# Nanobody design against a Lactobacillus LysR family regulator

The target is a LysR family transcriptional regulator from Lactobacillus, and the sequence used here may cover just one domain of it. The site is mostly helical and combines the N-terminus with a middle segment and the C-terminal stretch. The binder is a 120-residue nanobody (VHH).

Target sequence: MEINKLRTFVDLAKTLSFSETAENLYTSQSTISKQIKGLEKELGQKLFERNNKNVTLSDYGKLILPNAKKIV

Starting nanobody: QVQLQESGGGLVQPGGSLRLSCAASGLPIGEAIASWYRQAPGKERELVATTEPGGFSPQYADSVKGRFTISRDNAKNTVSLQMNSLKPEDTAVYYCNLLNFSRGGLTAYWGQGTQVTVSS

In silico complex, binder last:
């Protein structure tokens, strides 16, 4: 698992905004989305829940966030 | 090398109980997030139960809440799943999973699985 995907996860967990995280990390929203989807596929669980207007951290995402913060 | 070995699966009648065990070697479970997943034929693997390194706030899928209990034994380096009030819908291969966080990132380890069959 690449550390950069975890950095993206931690930032998105803070901003809850793909556009803001893309700005923070100097990249595109599509790159952020790919990194998050790739991480979710490797873990077999969603890290974020999405509806029409909102991005929120899933229960699984809340579980792993403290450990991810420690290593990024 | 890290190895995970599940045991405790089998055939049980509805309403019965089973206790699954996952023995880990090569990695102290006290530093990992430990989970049980299950996969029924033709379905995607789903999270059943998970516990953090301290074991303070275990989480469960809604379909198993109140019936299943995840626990750790750091001295034996094992994670267990007590399954009570079993239903036919619980029939699946159950997998142990450990997530280890280190300087190089996140590593997931998986067991080979143990079959649980709930049938009259």
């Amino acid at each position: 698992m690449e550390i950069n995907k975890l950095r993206t996860f931690v930032d998105l967990a803070k901003t809850l905004s793909f556009s803001e995280t893309a700005e923070n990390l100097y990249t595109s929203q599509s790159t952020i989305s790919k990194q998050i989807k790739g991480l979710e596929k490797e873990l077999g669980q969603k890290l974020f829940e999405r509806n029409n207007k909102n991005v929120t951290l899933s229960d699984y995402g809340k579980l792993i966030l403290p450990n991810a913060k420690k290593i990024v | 090398q890290v190895q995970l070995q599940e045991s405790g699966g089998g055939l049980v009648q509805p309403g019965g109980s089973l206790r699954l065990s996952c023995a880990a070697s090569g990695l102290p479970i006290g530093e990992a997030i430990a989970s049980w997943y299950r996969q029924a034929p033709g379905k995607e693997r789903e999270l059943v139960a998970t516990t953090e390194p301290g074991g303070f706030s275990p989480q469960y899928a809604d379909s198993v809440k109140g019936r299943f209990t995840i626990s750790r034994d750091n001295a034996k380096n094992t994670v267990s799943l007590q399954m009570n009030s079993l239903k036919p819908e619980d029939t699946a291969v159950y997998y142990c999973n450990l997530l280890n966080f280190s300087r190089g990132g996140l590593t997931a380890y998986w067991g080979q699985g143990t079959q649980v069959t709930v049938s009259s």

Residues are numbered sequentially along each chain, not by an antibody scheme. All structures and binding changes below are computed predictions, not experimental observations. Each mutant is made from the current lead and compared with it, beginning with the starting nanobody. Edits are always in the binder.

## The CDR3 and CDR2 contact surfaces

The first mutant is F101D/G104W, both in CDR3. F101 lies against target I64, N67, A68 and I71, while G104 grazes target M1 and I3. The pair is predicted to be deleterious and is dropped. The mutant cannot be placed reliably on the target, so its contacts are unknown. A charge on a mostly nonpolar patch and a bulky ring in place of glycine could each be responsible.

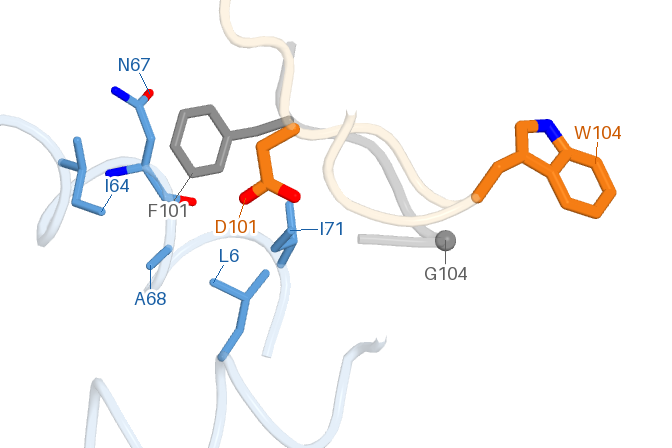
F101D/G104W laid onto the earlier design's pose near target L6, I64, N67, A68 and I71, with old side chains gray, new ones orange and target residues blue. Only one of the repeated predictions is pictured each time, with dashes for its possible hydrogen bonds; some don't hold up in repeat predictions, and the text doesn't count them.

E52S changes a CDR2 glutamate that makes only marginal contact with target L63. Computed binding goes up, and this mutant becomes the current lead. S52 settles against L63, although binder F101 loses touch with target I64. A small, uncharged residue probably fits beside the leucine more easily than a long, charged one.

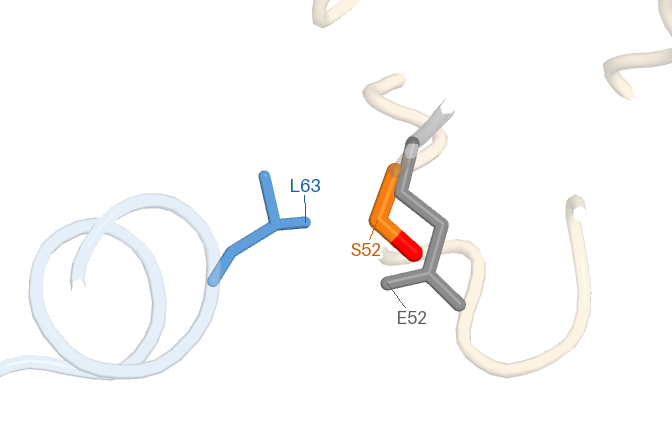
E52S beside target L63.

In CDR3, G105R replaces a glycine that skims target M1, I3, L6 and I71. The edit is predicted to be deleterious and is not kept. No dependable binding mode emerges. Those neighbors are all hydrophobic, so arginine may be too large and too polar, or the loop may need glycine's flexibility.

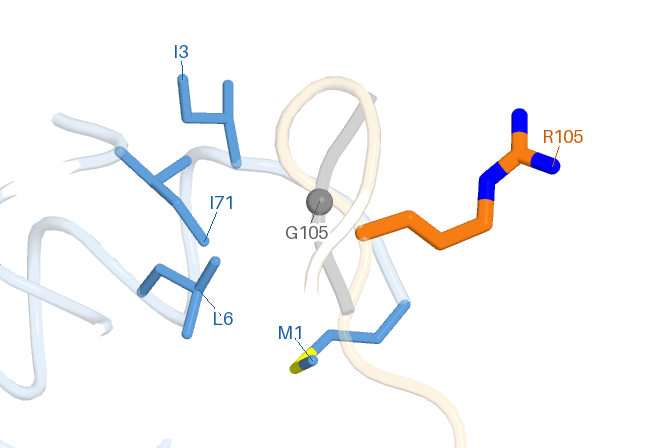
G105R among target M1, I3, L6 and I71.

T50V alters a CDR2 threonine that rests on target L63. Computed binding rises, and the edit joins the current lead. V50 contacts target Y60 as well as L63, and binder F101 regains target I64. Valine has nearly the shape of threonine, with a methyl in place of the hydroxyl, so the likely benefit is a more nonpolar surface without much added bulk.

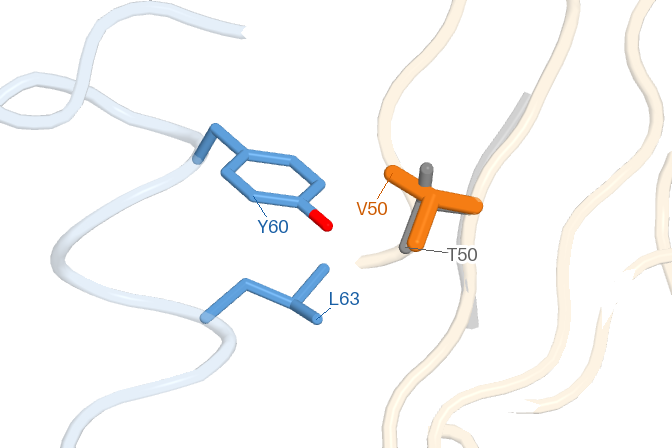
T50V with target Y60 and L63.

Q59I/G104S edits both loops. Binder Q59, in CDR2, hydrogen-bonds to the backbone of target D59 and lies against D59 and L63, while G104 in CDR3 brushes target M1. The combination is predicted to be beneficial, and both edits are carried forward. I59 gives up the hydrogen bond but keeps both neighbors and adds target Y60, which framework residue L47 no longer contacts. S104 still only brushes M1. Better hydrophobic contact around Y60 is a plausible explanation, but neither edit is tested alone.

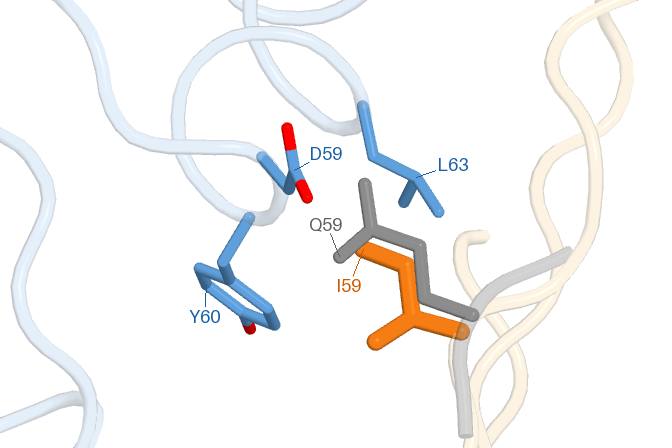
Q59I with target D59, Y60 and L63.

## Around target L43, L63 and I71

L99G removes a CDR3 side chain that is in light contact with target L43 and Y60. Computed binding falls sharply, so L99 stays. The mutant has no trustworthy placement on the target. Such light contacts hardly explain so large a loss. The leucine may also support the shape of CDR3, which glycine would loosen.

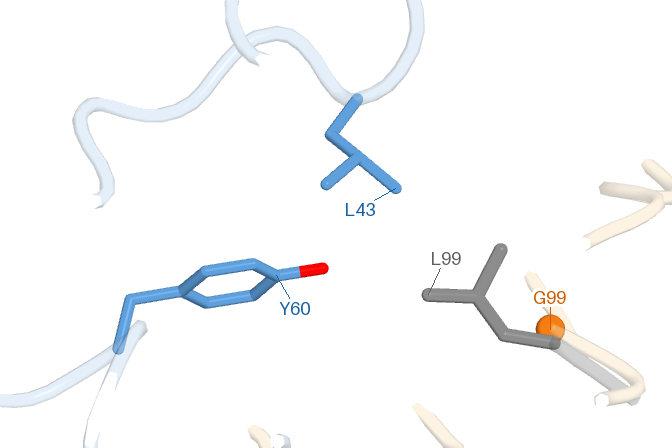
L99G near target L43 and Y60.

S52T adds a methyl group to the CDR2 serine that sits against target L63. It is predicted to be strongly deleterious and is rejected. T52 still contacts L63, but binder I33 loses L63 and binder F101 loses target I64. Meanwhile binder E31 gains a salt bridge to target K70, and binder L106 reaches target L6. The branched side chain seems to shift the interface at the expense of its central hydrophobic contacts.

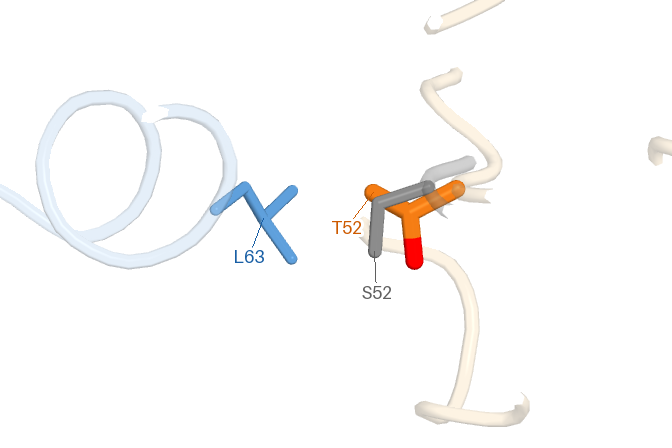
S52T beside target L63.

S102A takes the hydroxyl off a CDR3 serine at the fringe of target I3 and I71. The edit is predicted to be neutral, and the current lead keeps its serine. A102 makes the same faint contacts, which suggests that the hydroxyl contributes little.

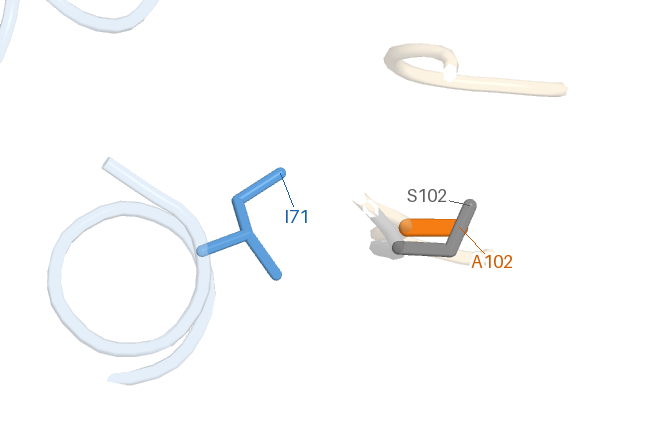
S102A near target I71.

In CDR1, I33Y replaces an isoleucine nestled against target L63, I64 and N67. Computed binding drops steeply, and I33 is retained. Y33 keeps those neighbors and hydrogen-bonds to N67 and to the backbone of L63. Binder Y37 gains a hydrogen bond to the backbone of target L43, and binder L106 picks up target L6, while binder E31 loses its backbone hydrogen bond to N67. The contacts alone do not explain the drop. The larger ring may strain the fit, and new hydrogen bonds need not repay the cost of burying polar groups.

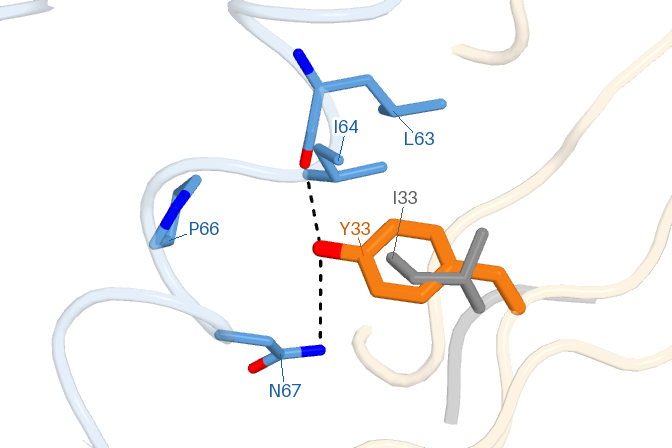
I33Y with target L63, I64, P66 and N67.

## Along the target's C-terminal helix

F101S exchanges the CDR3 ring that now spans target L6, I64, N67, A68 and I71 for a small polar group. The prediction is strongly deleterious, and the mutant is discarded. S101 hydrogen-bonds to N67 and touches I71, but leaves L6, I64 and A68. Binder L106 trades target L43 for L6 and a backbone-to-backbone hydrogen bond with M1, and the salt bridge from binder E31 to target K70 appears. These gains apparently cannot replace the ring's broad nonpolar coverage.

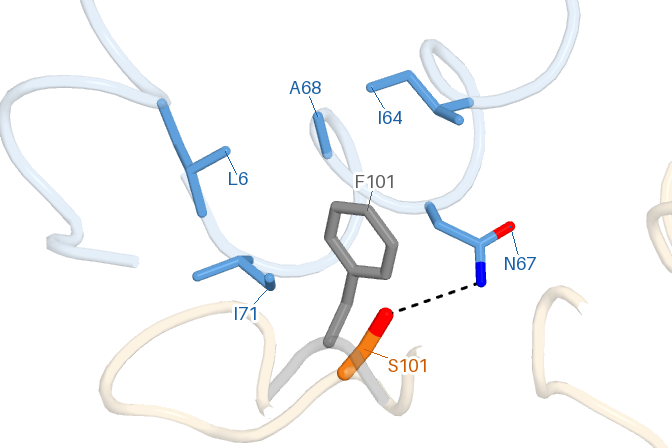
F101S with target L6, I64, N67, A68 and I71.

S52I puts a larger, hydrophobic residue where the CDR2 serine meets target L63. Computed binding goes down by a wide margin, so the serine remains. The model finds no convincing arrangement of the complex. With glutamate, threonine and isoleucine all faring worse than serine, space appears to matter more here than matching the leucine's hydrophobicity.

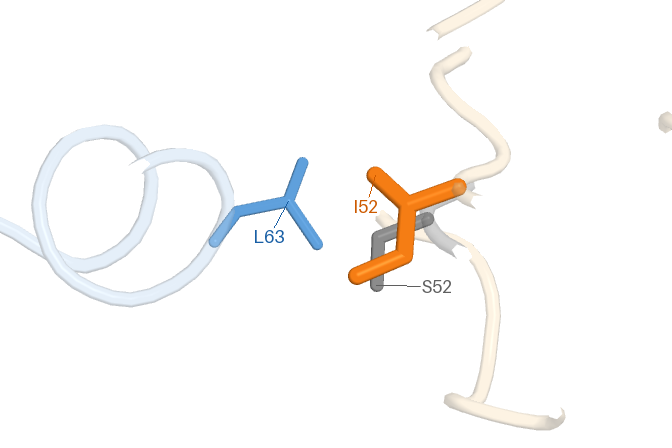
S52I beside target L63.

S102L enlarges the CDR3 residue that lightly touches target I3 and I71. This edit is predicted to be deleterious and is left out. L102 keeps only a glancing contact with I71, so the added bulk makes no new packing. Since alanine is tolerated, the position probably favors a small side chain.

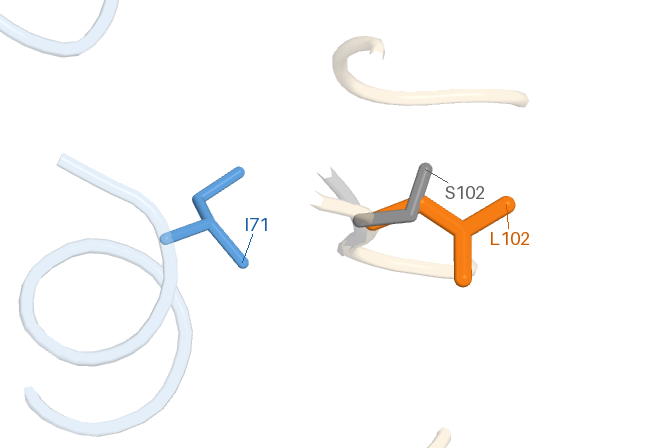
S102L near target I71.

V50I lengthens the CDR2 valine that lies against target Y60 and L63. Computed binding goes down sharply, and V50 stays in the current lead. I50 has the same partners, and binder E31 gains the salt bridge to target K70, so the contacts offer no clear cause. Taken with the threonine result, this suggests a snug space that suits a nonpolar group of valine's size.

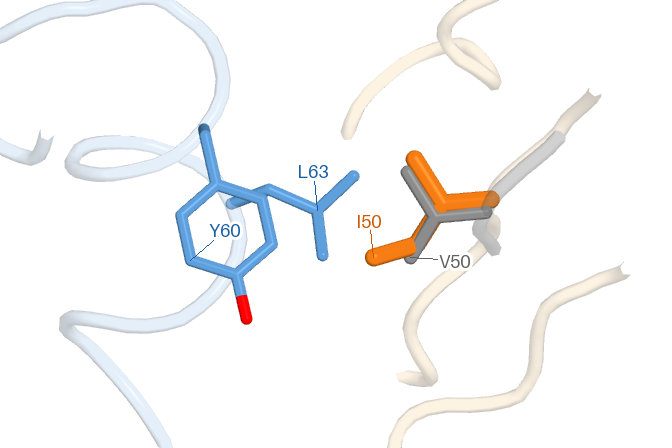
V50I with target Y60 and L63.

F101L/S104N makes two edits in CDR3, where F101 covers target L6, I64, N67, A68 and I71 and S104 grazes target M1. Together they are predicted to be strongly deleterious, and neither is kept. L101 holds on to N67, A68 and I71 but falls short of L6 and I64, while N104 remains marginal against M1. The shorter reach of leucine is a likely cause, though a contribution from N104 cannot be excluded.

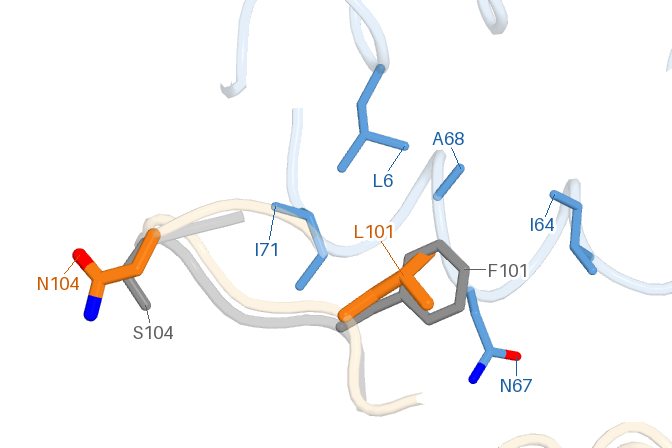
F101L/S104N near target L6, I64, N67, A68 and I71.

F101V, a single edit, changes the same ring over target L6, I64, N67, A68 and I71. Computed binding suffers a large drop, so phenylalanine is retained. V101 contacts only N67. Binder I33 loses target L63 and N67, while binder L106 gains target L6 and L39. Hydrophobicity alone appears insufficient at position 101, which seems to need the ring's size and flat shape to span the patch.

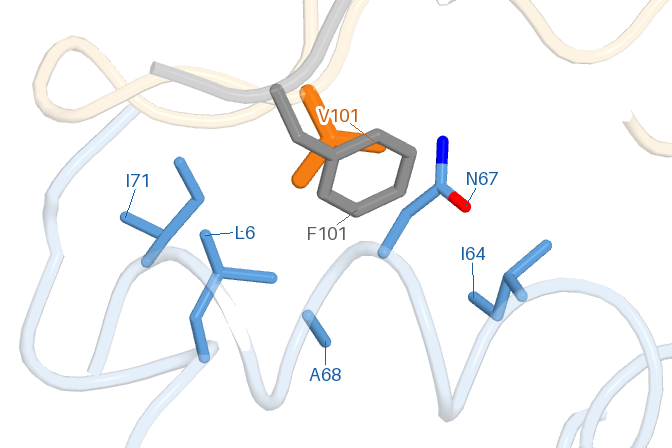
F101V with target L6, I64, N67, A68 and I71.

## The edges of the interface

P53N/I59L changes two CDR2 residues. P53 rests against target N67, and I59 against target D59, Y60 and L63. The pair is predicted to be neutral, so the current lead is unchanged. N53 hydrogen-bonds to N67, while binder E31 loses its backbone hydrogen bond to that residue. L59 lets go of Y60, which binder L47 picks up. These exchanges may roughly cancel, although the separate effects of the edits are unknown.

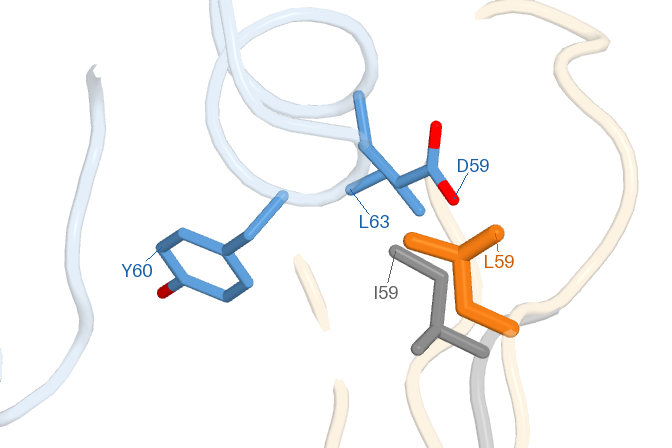
I59L with target D59, Y60 and L63.

A108I enlarges a CDR3 alanine that has no consistent contact with the target. Computed binding goes up, and the edit is adopted. I108 reaches target L43, and binder E31 forms the salt bridge to target K70. Added hydrophobic contact with L43 is the more likely reason, since the same salt bridge also appears in mutants that fare far worse.

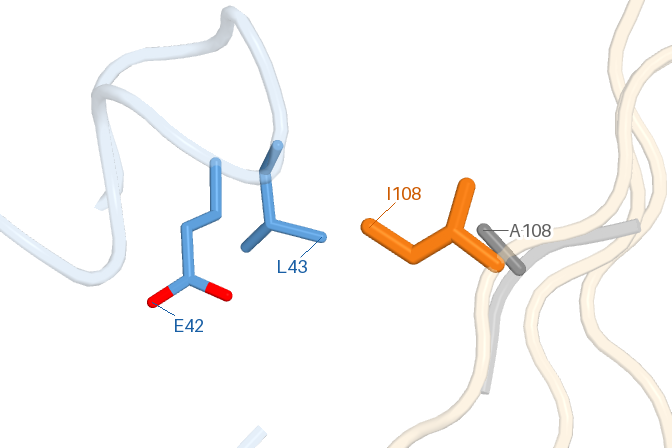
A108I near target E42 and L43.

## The resulting complex

The A108I mutant is the best design overall and differs from the start by T50V/E52S/Q59I/G104S/A108I. Its predicted binding is far better than that of the starting nanobody, and its modelled interface carries moderate confidence.

Final nanobody: QVQLQESGGGLVQPGGSLRLSCAASGLPIGEAIASWYRQAPGKERELVAVTSPGGFSPIYADSVKGRFTISRDNAKNTVSLQMNSLKPEDTAVYYCNLLNFSRSGLTIYWGQGTQVTVSS

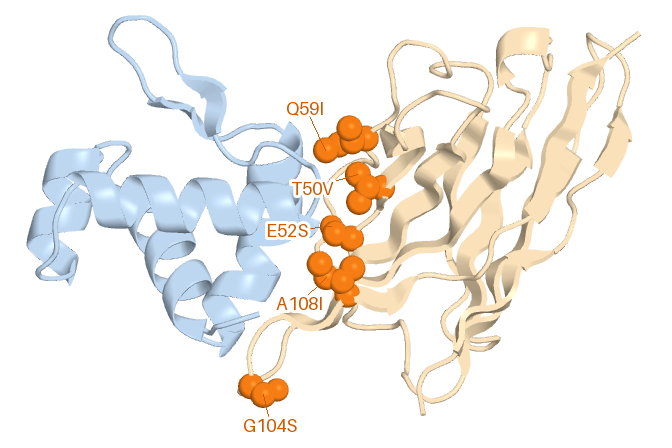
The final complex, with the target pale blue, the binder pale orange and the side chains that differ from the start as orange spheres.

## What the target wants from a binder

The predictions favor closely fitted nonpolar side chains over the target's hydrophobic surface. Binder F101 supplies a large aromatic ring across target L6, I64, N67, A68 and I71, and every mutant that replaces it fares worse. Target L63 is surrounded by binder I33, V50, S52 and I59, where size matters. The preferred residues are isoleucine rather than tyrosine at 33, valine at 50 and a small serine at 52. An aliphatic residue appears suitable at 59, although it is only tested alongside other edits.

Target L43 is covered by the aliphatic side chains of binder L99, L106 and I108, with L106 also contacting target M1. Around the rim, binder E31 meets target N67 and K70, binder F56 meets target P66, and binder L47 meets target Q45. Edits do not test those rim positions or L106.

The predictions argue against shrinking binder 99 or 101, enlarging 33, 50, 52 or 102, and placing arginine at 105. They also give little reason to pursue extra hydrogen bonds or salt bridges at the expense of the hydrophobic fit.